Mutations in a minibinder against a putative restriction endonuclease domain

The target was a putative restriction endonuclease domain-containing protein from Pseudomonadota, possibly a single domain of it. The site spanned helices, strands and loops, mixing hydrophobic side chains with polar and charged ones.

Target sequence: MSTAEQLQQKYTYGDYLKWPEDGRWELIDGEPYAMTAPQRLHQDIVFELSRQVGNYLQGKPCKGYTAPFDVRLPRKDEADANVETVVQPDLSVICDPTKLDKQGCRGAPDWIVEVLSPYTALKDMNTKRSLYQLHGVQEYWIIHPEDRWLLVYTLDEQGRYGQPGVFGMDEATAVQRFPDLSIDWSFMAAI

Starting binder, 65 residues: GLTPEELDKLDRKLRFKLRVYKVNITENPDDEIVSGEALEEFNKTIEEMKENGIDVESALEALKQ

Backbone model:
Amino acid sequence: MSTAEQLQQKYTYGDYLKWPEDGRWELIDGEPYAMTAPQRLHQDIVFELSRQVGNYLQGKPCKGYTAPFDVRLPRKDEADANVETVVQPDLSVICDPTKLDKQGCRGAPDWIVEVLSPYTALKDMNTKRSLYQLHGVQEYWIIHPEDRWLLVYTLDEQGRYGQPGVFGMDEATAVQRFPDLSIDWSFMAAI
Amino acid sequence: GLTPEELDKLDRKLRFKLRVYKVNITENPDDEIVSGEALEEFNKTIEEMKENGIDVESALEALKQ
């Protein structure tokens, strides 16, 4: 075993499953990232989004989930124990039921929404933008709760995100993947 | 014309857009499609600021922080 091999320790979902339950983690290409506890504003937004999305999905084949919920993103057909990427999106919508199993989701959700903490830099979200593009997440929302802006990435025909749409919360925001769904932000006035 | 409140919202929105596009330019040096598209949107944002009388120099200075 070379010195380089000893310095290149990477974790898998198999390792992740054995970790103590006293913390929450994500894995990105084998590197662990500790998740901070969400604040009240974060929870207000996720809860109301879940209500609106849940109501919209009633009677439809797609399923919505909130964190904690493991989304494994394999690069190939490797077994779960060898998958090096596991994310926990604040909200996920999955329309392919073959991706769902006992442990969560294996493969790209159709729509991922993440609500940032006040300390997360925009640079940190660039890594996830590249990851979700690579795996084919059709629509990816980044919500800045303190500034009340959101970024919307959608895949084009070449499987690439272009530059994000930038929206405020003073008007409803259409979900491109679900064109008859718009998110109503009027609840933000009360929080 | 825009009310003072509408202009303030636009000012804040355009300043936020400049930050987003700058990050996409600087963090994607090897992806000329991403960085080129971000530069195009950055320049369009600057033009929109000028059209609405928003202080471009102060916005550009804020990006250096």
């Amino acid at each position: 075993m070379s010195t380089a091999e000893q310095l290149q320790q990477k974790y898998t979902y198999g390792d992740y499953l054995k970790w103590p339950e006293d913390g929450r983690w994500e894995l990105i290409d084998g590197e662990p990232y500790a998740m901070t506890a969400p604040q009240r504003l974060h929870q207000d937004i996720v809860f109301e989004l879940s209500r609106q999305v849940g109501n919209y999905l009633q009677g439809k084949p797609c399923k919505g989930y909130t964190a904690p919920f493991d989304v494994r993103l394999p690069r190939k057909d490797e077994a779960d124990a060898n998958v090096e990427t596991v994310v926990q999106p604040d909200l996920s919508v999955i329309c392919d039921p073959t991706k769902l199993d006992k442990q969560g989701c294996r493969g790209a959700p159709d729509w991922i929404v993440e609500v940032l903490s006040p300390y997360t830099a925009l640079k940190d979200m660039n890594t996830k933008r590249s990851l979700y593009q690579l795996h084919g997440v059709q629509e990816y929302w980044i919500i800045h709760p303190e500034d009340r802006w959101l970024l919307v990435y959608t895949l084009d025909e070449q499987g690439r995100y272009g530059q994000p749409g930038v929206f405020g919360m003073d008007e409803a925001t259409a979900v491109q993947r679900f064109p008859d769904l718009s998110i109503d932000w009027s609840f933000m006035a009360a929080i | 014309g825009l009310t003072p409140e509408e202009l303030d919202k636009l000012d804040r929105k355009l300043r936020f857009k400049l930050r987003v596009y700058k990050v996409n330019i600087t963090e994607n040096p090897d992806d000329e499609i991403v960085s080129g598209e971000a530069l195009e949107e950055f320049n369009k944002t600057i033009e929109e600021m000028k059209e609405n009388g928003i202080d471009v120099e102060s916005a550009l200075e804020a990006l250096k922080q």

All structures and binding outcomes described here were computed, and none was measured.

At the start, the binder's first helix laid F16 and V20 against a patch formed by target H144, W149, L151 and V166. The following loop reached target N126, R129 and R160, and the second helix met R160 and Q163. Each mutant was made from, and compared with, the best design so far, called the reference.

V23I, in the binder's first helix, scored below the reference. The valine had rested against target L122 and K123, and the mutant could not be placed reliably. There may have been little room for an extra methyl group.

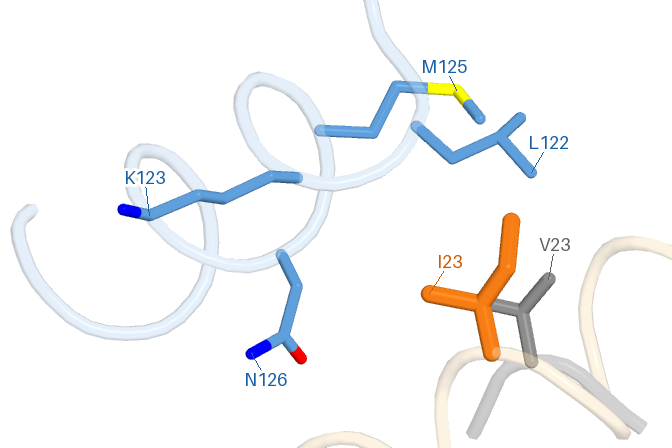
Binder V23I beside target L122, K123, M125 and N126, with the old side chain gray, the new one orange and target residues blue. The close-ups each come from a single predicted structure, whose polar contacts are dashed; some don't hold up in repeat predictions, and the text doesn't count them.

E37S, in the second helix, ranked far lower. The glutamate had only grazed target G162 and Q163, and the mutant's docking was uncertain, so the contacts did not explain a drop this large.

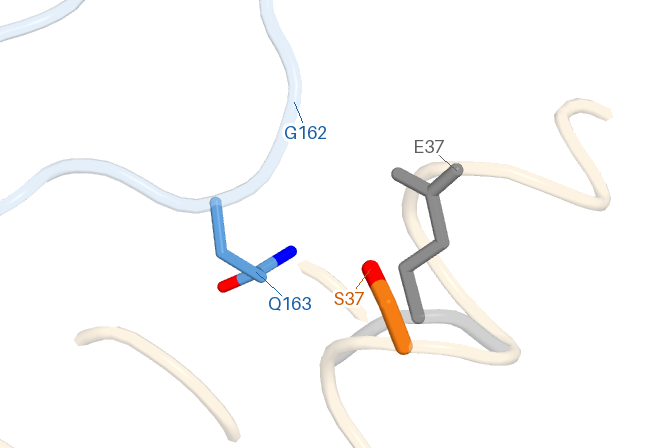
Binder E37S with target G162 and Q163.

For D31P, in the binder's loop, the predicted effect was strongly negative. The aspartate had formed a salt bridge with target R160, and no dependable complex emerged with proline. Losing the charge and restricting the backbone could both have contributed.

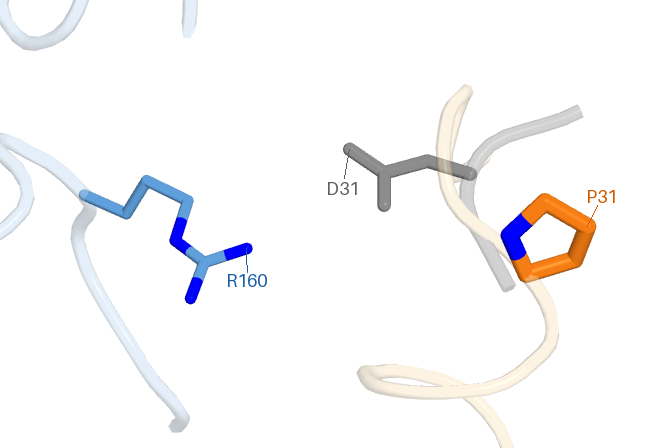
Binder D31P with target R160.

E41T, in the second helix, ranked lower. The glutamate had lain against target Q163, which a short, branched threonine might not reach, although the mutant's placement was too doubtful to tell.

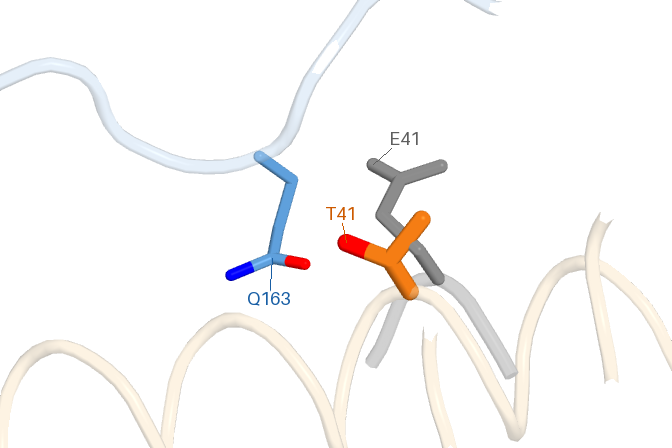
Binder E41T with target Q163.

E37K scored far below the reference. Like serine, lysine replaced a marginal contact with target G162 and Q163 and left the binding mode unresolved. Both mutations removed a negative charge, which perhaps mattered on a face of the target carrying R129 and R160.

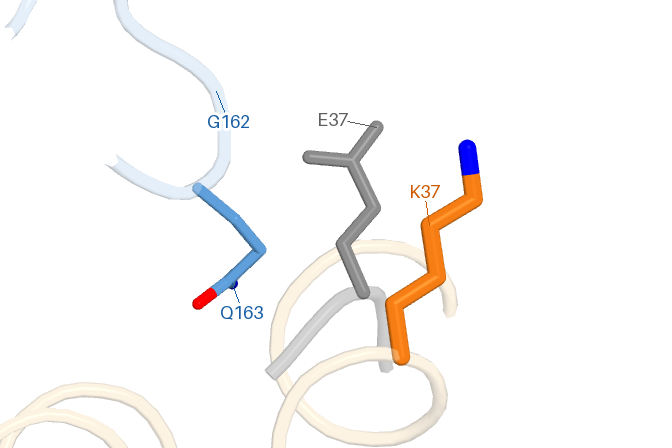
Binder E37K with target G162 and Q163.

Y21A and N24H, made together in the first helix, scored above the reference and were carried forward. The tyrosine had leaned on target Q163, which alanine hardly reached. The asparagine had hydrogen-bonded to Q163, whereas histidine settled against target R129, Y153 and P164 and hydrogen-bonded to Y153. Binder K13 also gained contact with target V166. A ring that can both pack and hydrogen-bond plausibly suited this partly polar spot, but neither mutation was tested alone, so the gain belonged to the pair.

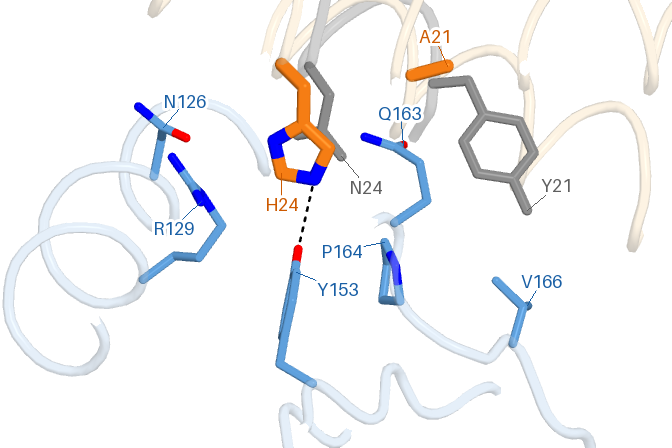
Binder Y21A and N24H with target N126, R129, Y153, Q163, P164 and V166.

Pairing I33R with E37D in the second helix had a large negative predicted effect. The isoleucine had packed against target R160, and arginine now put a like charge beside it. At position 37, the shorter aspartate kept only a faint contact with target Q163. Repulsion was a likely cause, though the shortening could also have cost something at an already sensitive position.

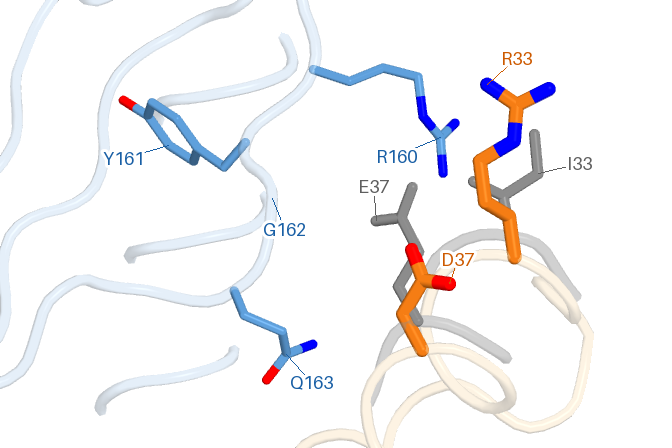
Binder I33R and E37D with target R160, Y161, G162 and Q163.

H24D ranked far lower than the reference. Aspartate found a hydrogen bond to target N126 but gave up the histidine's bond to Y153 and its packing against R129, Y153 and P164. Binder N28 also lost its hydrogen bond to target R129. A small acid apparently could not stand in for the ring, even with an arginine nearby.

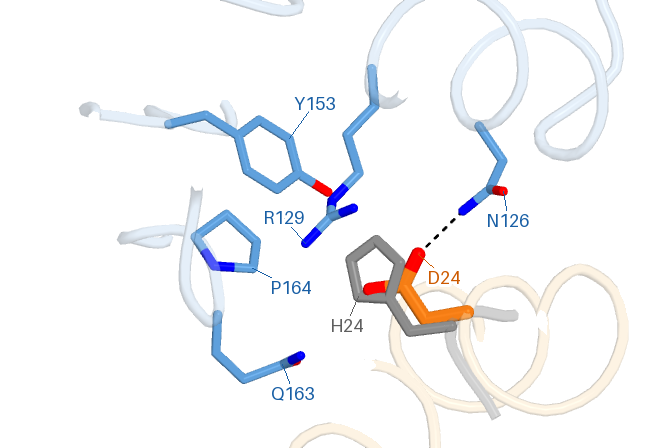
Binder H24D with target N126, R129, Y153, Q163 and P164.

V34F, in the second helix, scored far above the reference and was kept alongside Y21A and N24H. Valine had only skimmed target R129, R160 and Q163. Phenylalanine pressed against R129 and Q163 and made a backbone hydrogen bond with Q163, while binder H24 ceased to pack against R129. The larger side chain probably filled space that valine had left open, and a flat aromatic ring is a good partner for arginine and glutamine.

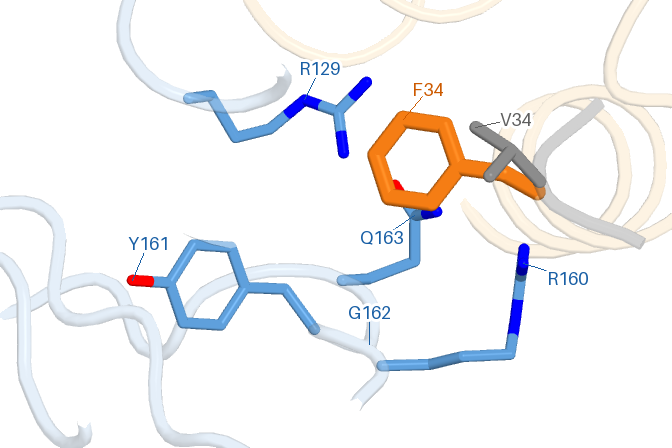
Binder V34F with target R129, R160, Y161, G162 and Q163.

With V20H, in the first helix, the design ranked far lower. Valine had sat against target L151, and the mutant had no trustworthy bound arrangement. Histidine was presumably too large or too polar for this hydrophobic contact.

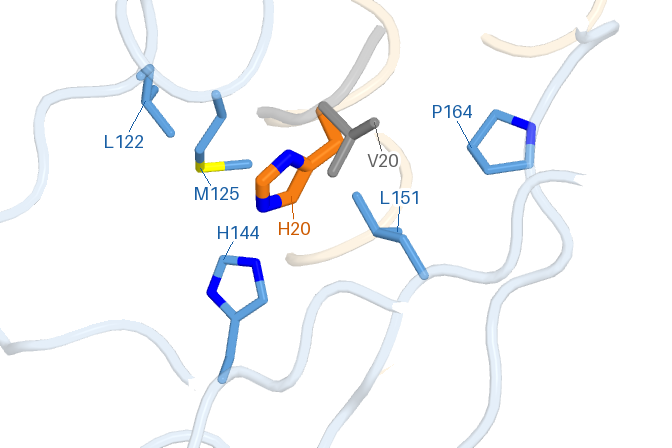
Binder V20H with target L122, M125, H144, L151 and P164.

The predicted effect of K9D, earlier in the same helix, was negative. Lysine had lain along target W149 and formed a salt bridge with D170, while aspartate merely brushed W149. The loss probably reflected both jobs of a lysine, whose hydrocarbon stem can cover a ring while its tip pairs with an acid.

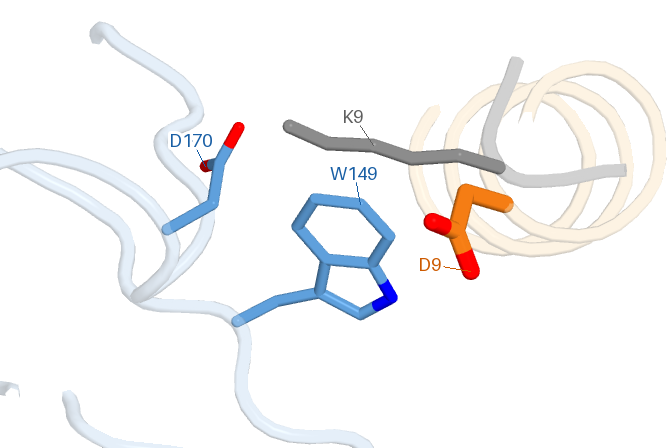
Binder K9D with target W149 and D170.

F34I scored far below the reference. Isoleucine made only glancing contact with target R129, Y161 and Q163, losing the close packing and the backbone hydrogen bond to Q163. Its resemblance to the original valine suggested that hydrophobicity alone was insufficient, and that the ring's reach or shape mattered.

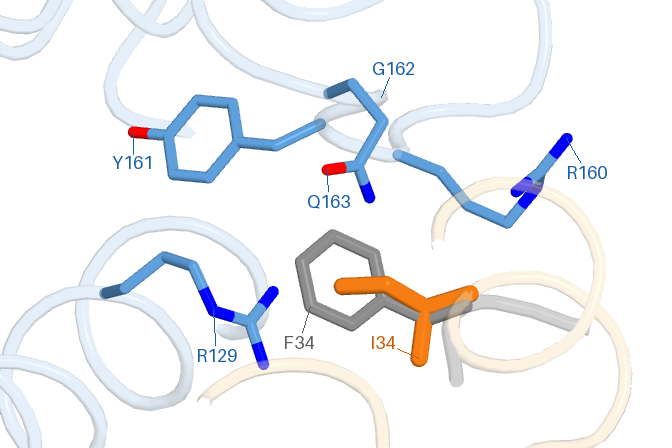
Binder F34I with target R129, R160, Y161, G162 and Q163.

The first-helix double mutant R12D and F16N ranked far lower, and its position on the target was uncertain. R12 had scarcely met target W149, but F16 had nestled among H144, W149, L151 and V166. Trading that ring for a small amide seemed the likelier cause, although the charge reversal could not be excluded.

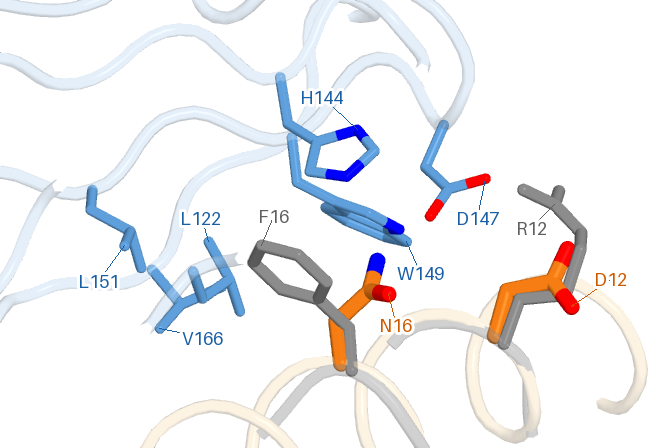
Binder R12D and F16N, laid onto the earlier design's pose, with target L122, H144, D147, W149, L151 and V166.

E41F scored about level with the reference and was not kept. By now the glutamate only just reached target Q163. Phenylalanine made fuller contact there, and binder V20 picked up target P164, yet these additions brought no clear predicted benefit. Given the earlier threonine result, the position may have preferred a longer side chain, though the references differed.

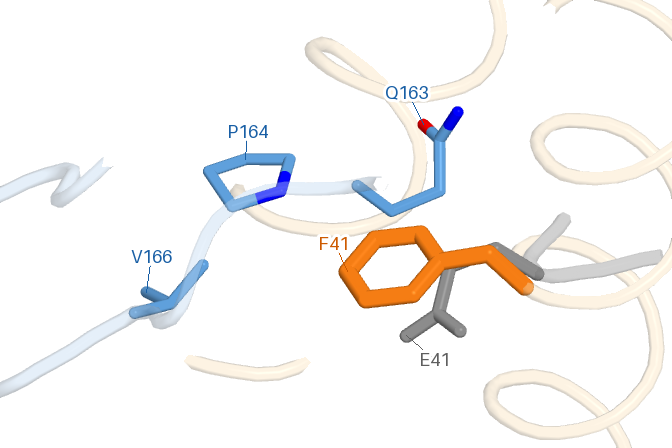
Binder E41F with target Q163, P164 and V166.

R12H in the first helix, combined with D31V in the loop, had a strongly negative predicted effect. R12 had been at the fringe of target W149, D31 had paired with target R160, and the mutant gave no reliable complex. Loss of that salt bridge would fit the D31P result too, but the share due to R12H remained unknown.

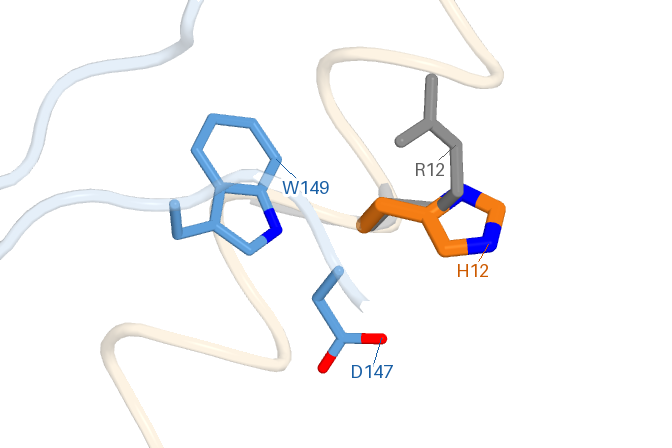
Binder R12H, laid onto the earlier design's pose, with target D147 and W149.

The best design overall carried Y21A, N24H and V34F. It ranked far higher than the start, and its interface was predicted with confidence.

Final binder: GLTPEELDKLDRKLRFKLRVAKVHITENPDDEIFSGEALEEFNKTIEEMKENGIDVESALEALKQ

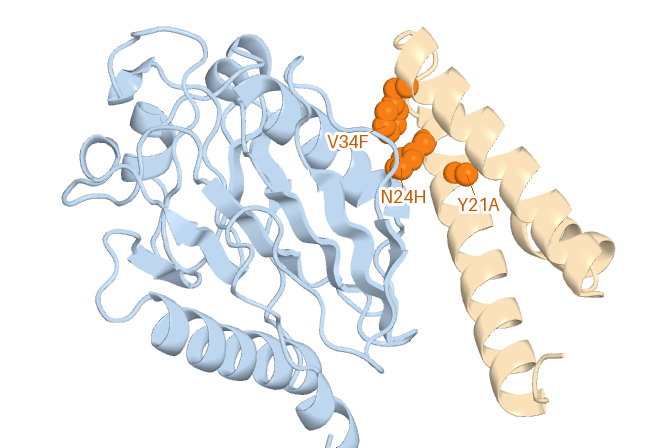
The whole final complex, with the target pale blue, the binder pale orange and the side chains that differ from the start as orange spheres.

The predictions favored a binder with a hydrophobic face on its first helix: aromatic F16 against target H144, W149, L151 and V166, and compact valines at 20 and 23 against L151 and L122, respectively. Further along, they favored histidine at 24, introduced with alanine at 21 and ultimately hydrogen-bonded to target Y153 and Q163, and phenylalanine at 34 against target R129 and Q163. Complementary charges surrounded this packing, with binder K9, R19 and D31 paired with target D170, D147 and R160, respectively. Binder N28 hydrogen-bonded to target N126 and R129, though neither it nor R19 was varied. Glutamate was preferred at 37, beside target Q163.

The predictions disfavored larger side chains at binder positions 20 and 23, aspartate at 9 or 24, branched aliphatic residues at 34, threonine at 41, and removal of the acid at 31 or 37. On the weaker evidence of double mutants, they also argued against a small polar residue at 16 and a positive charge facing target R160.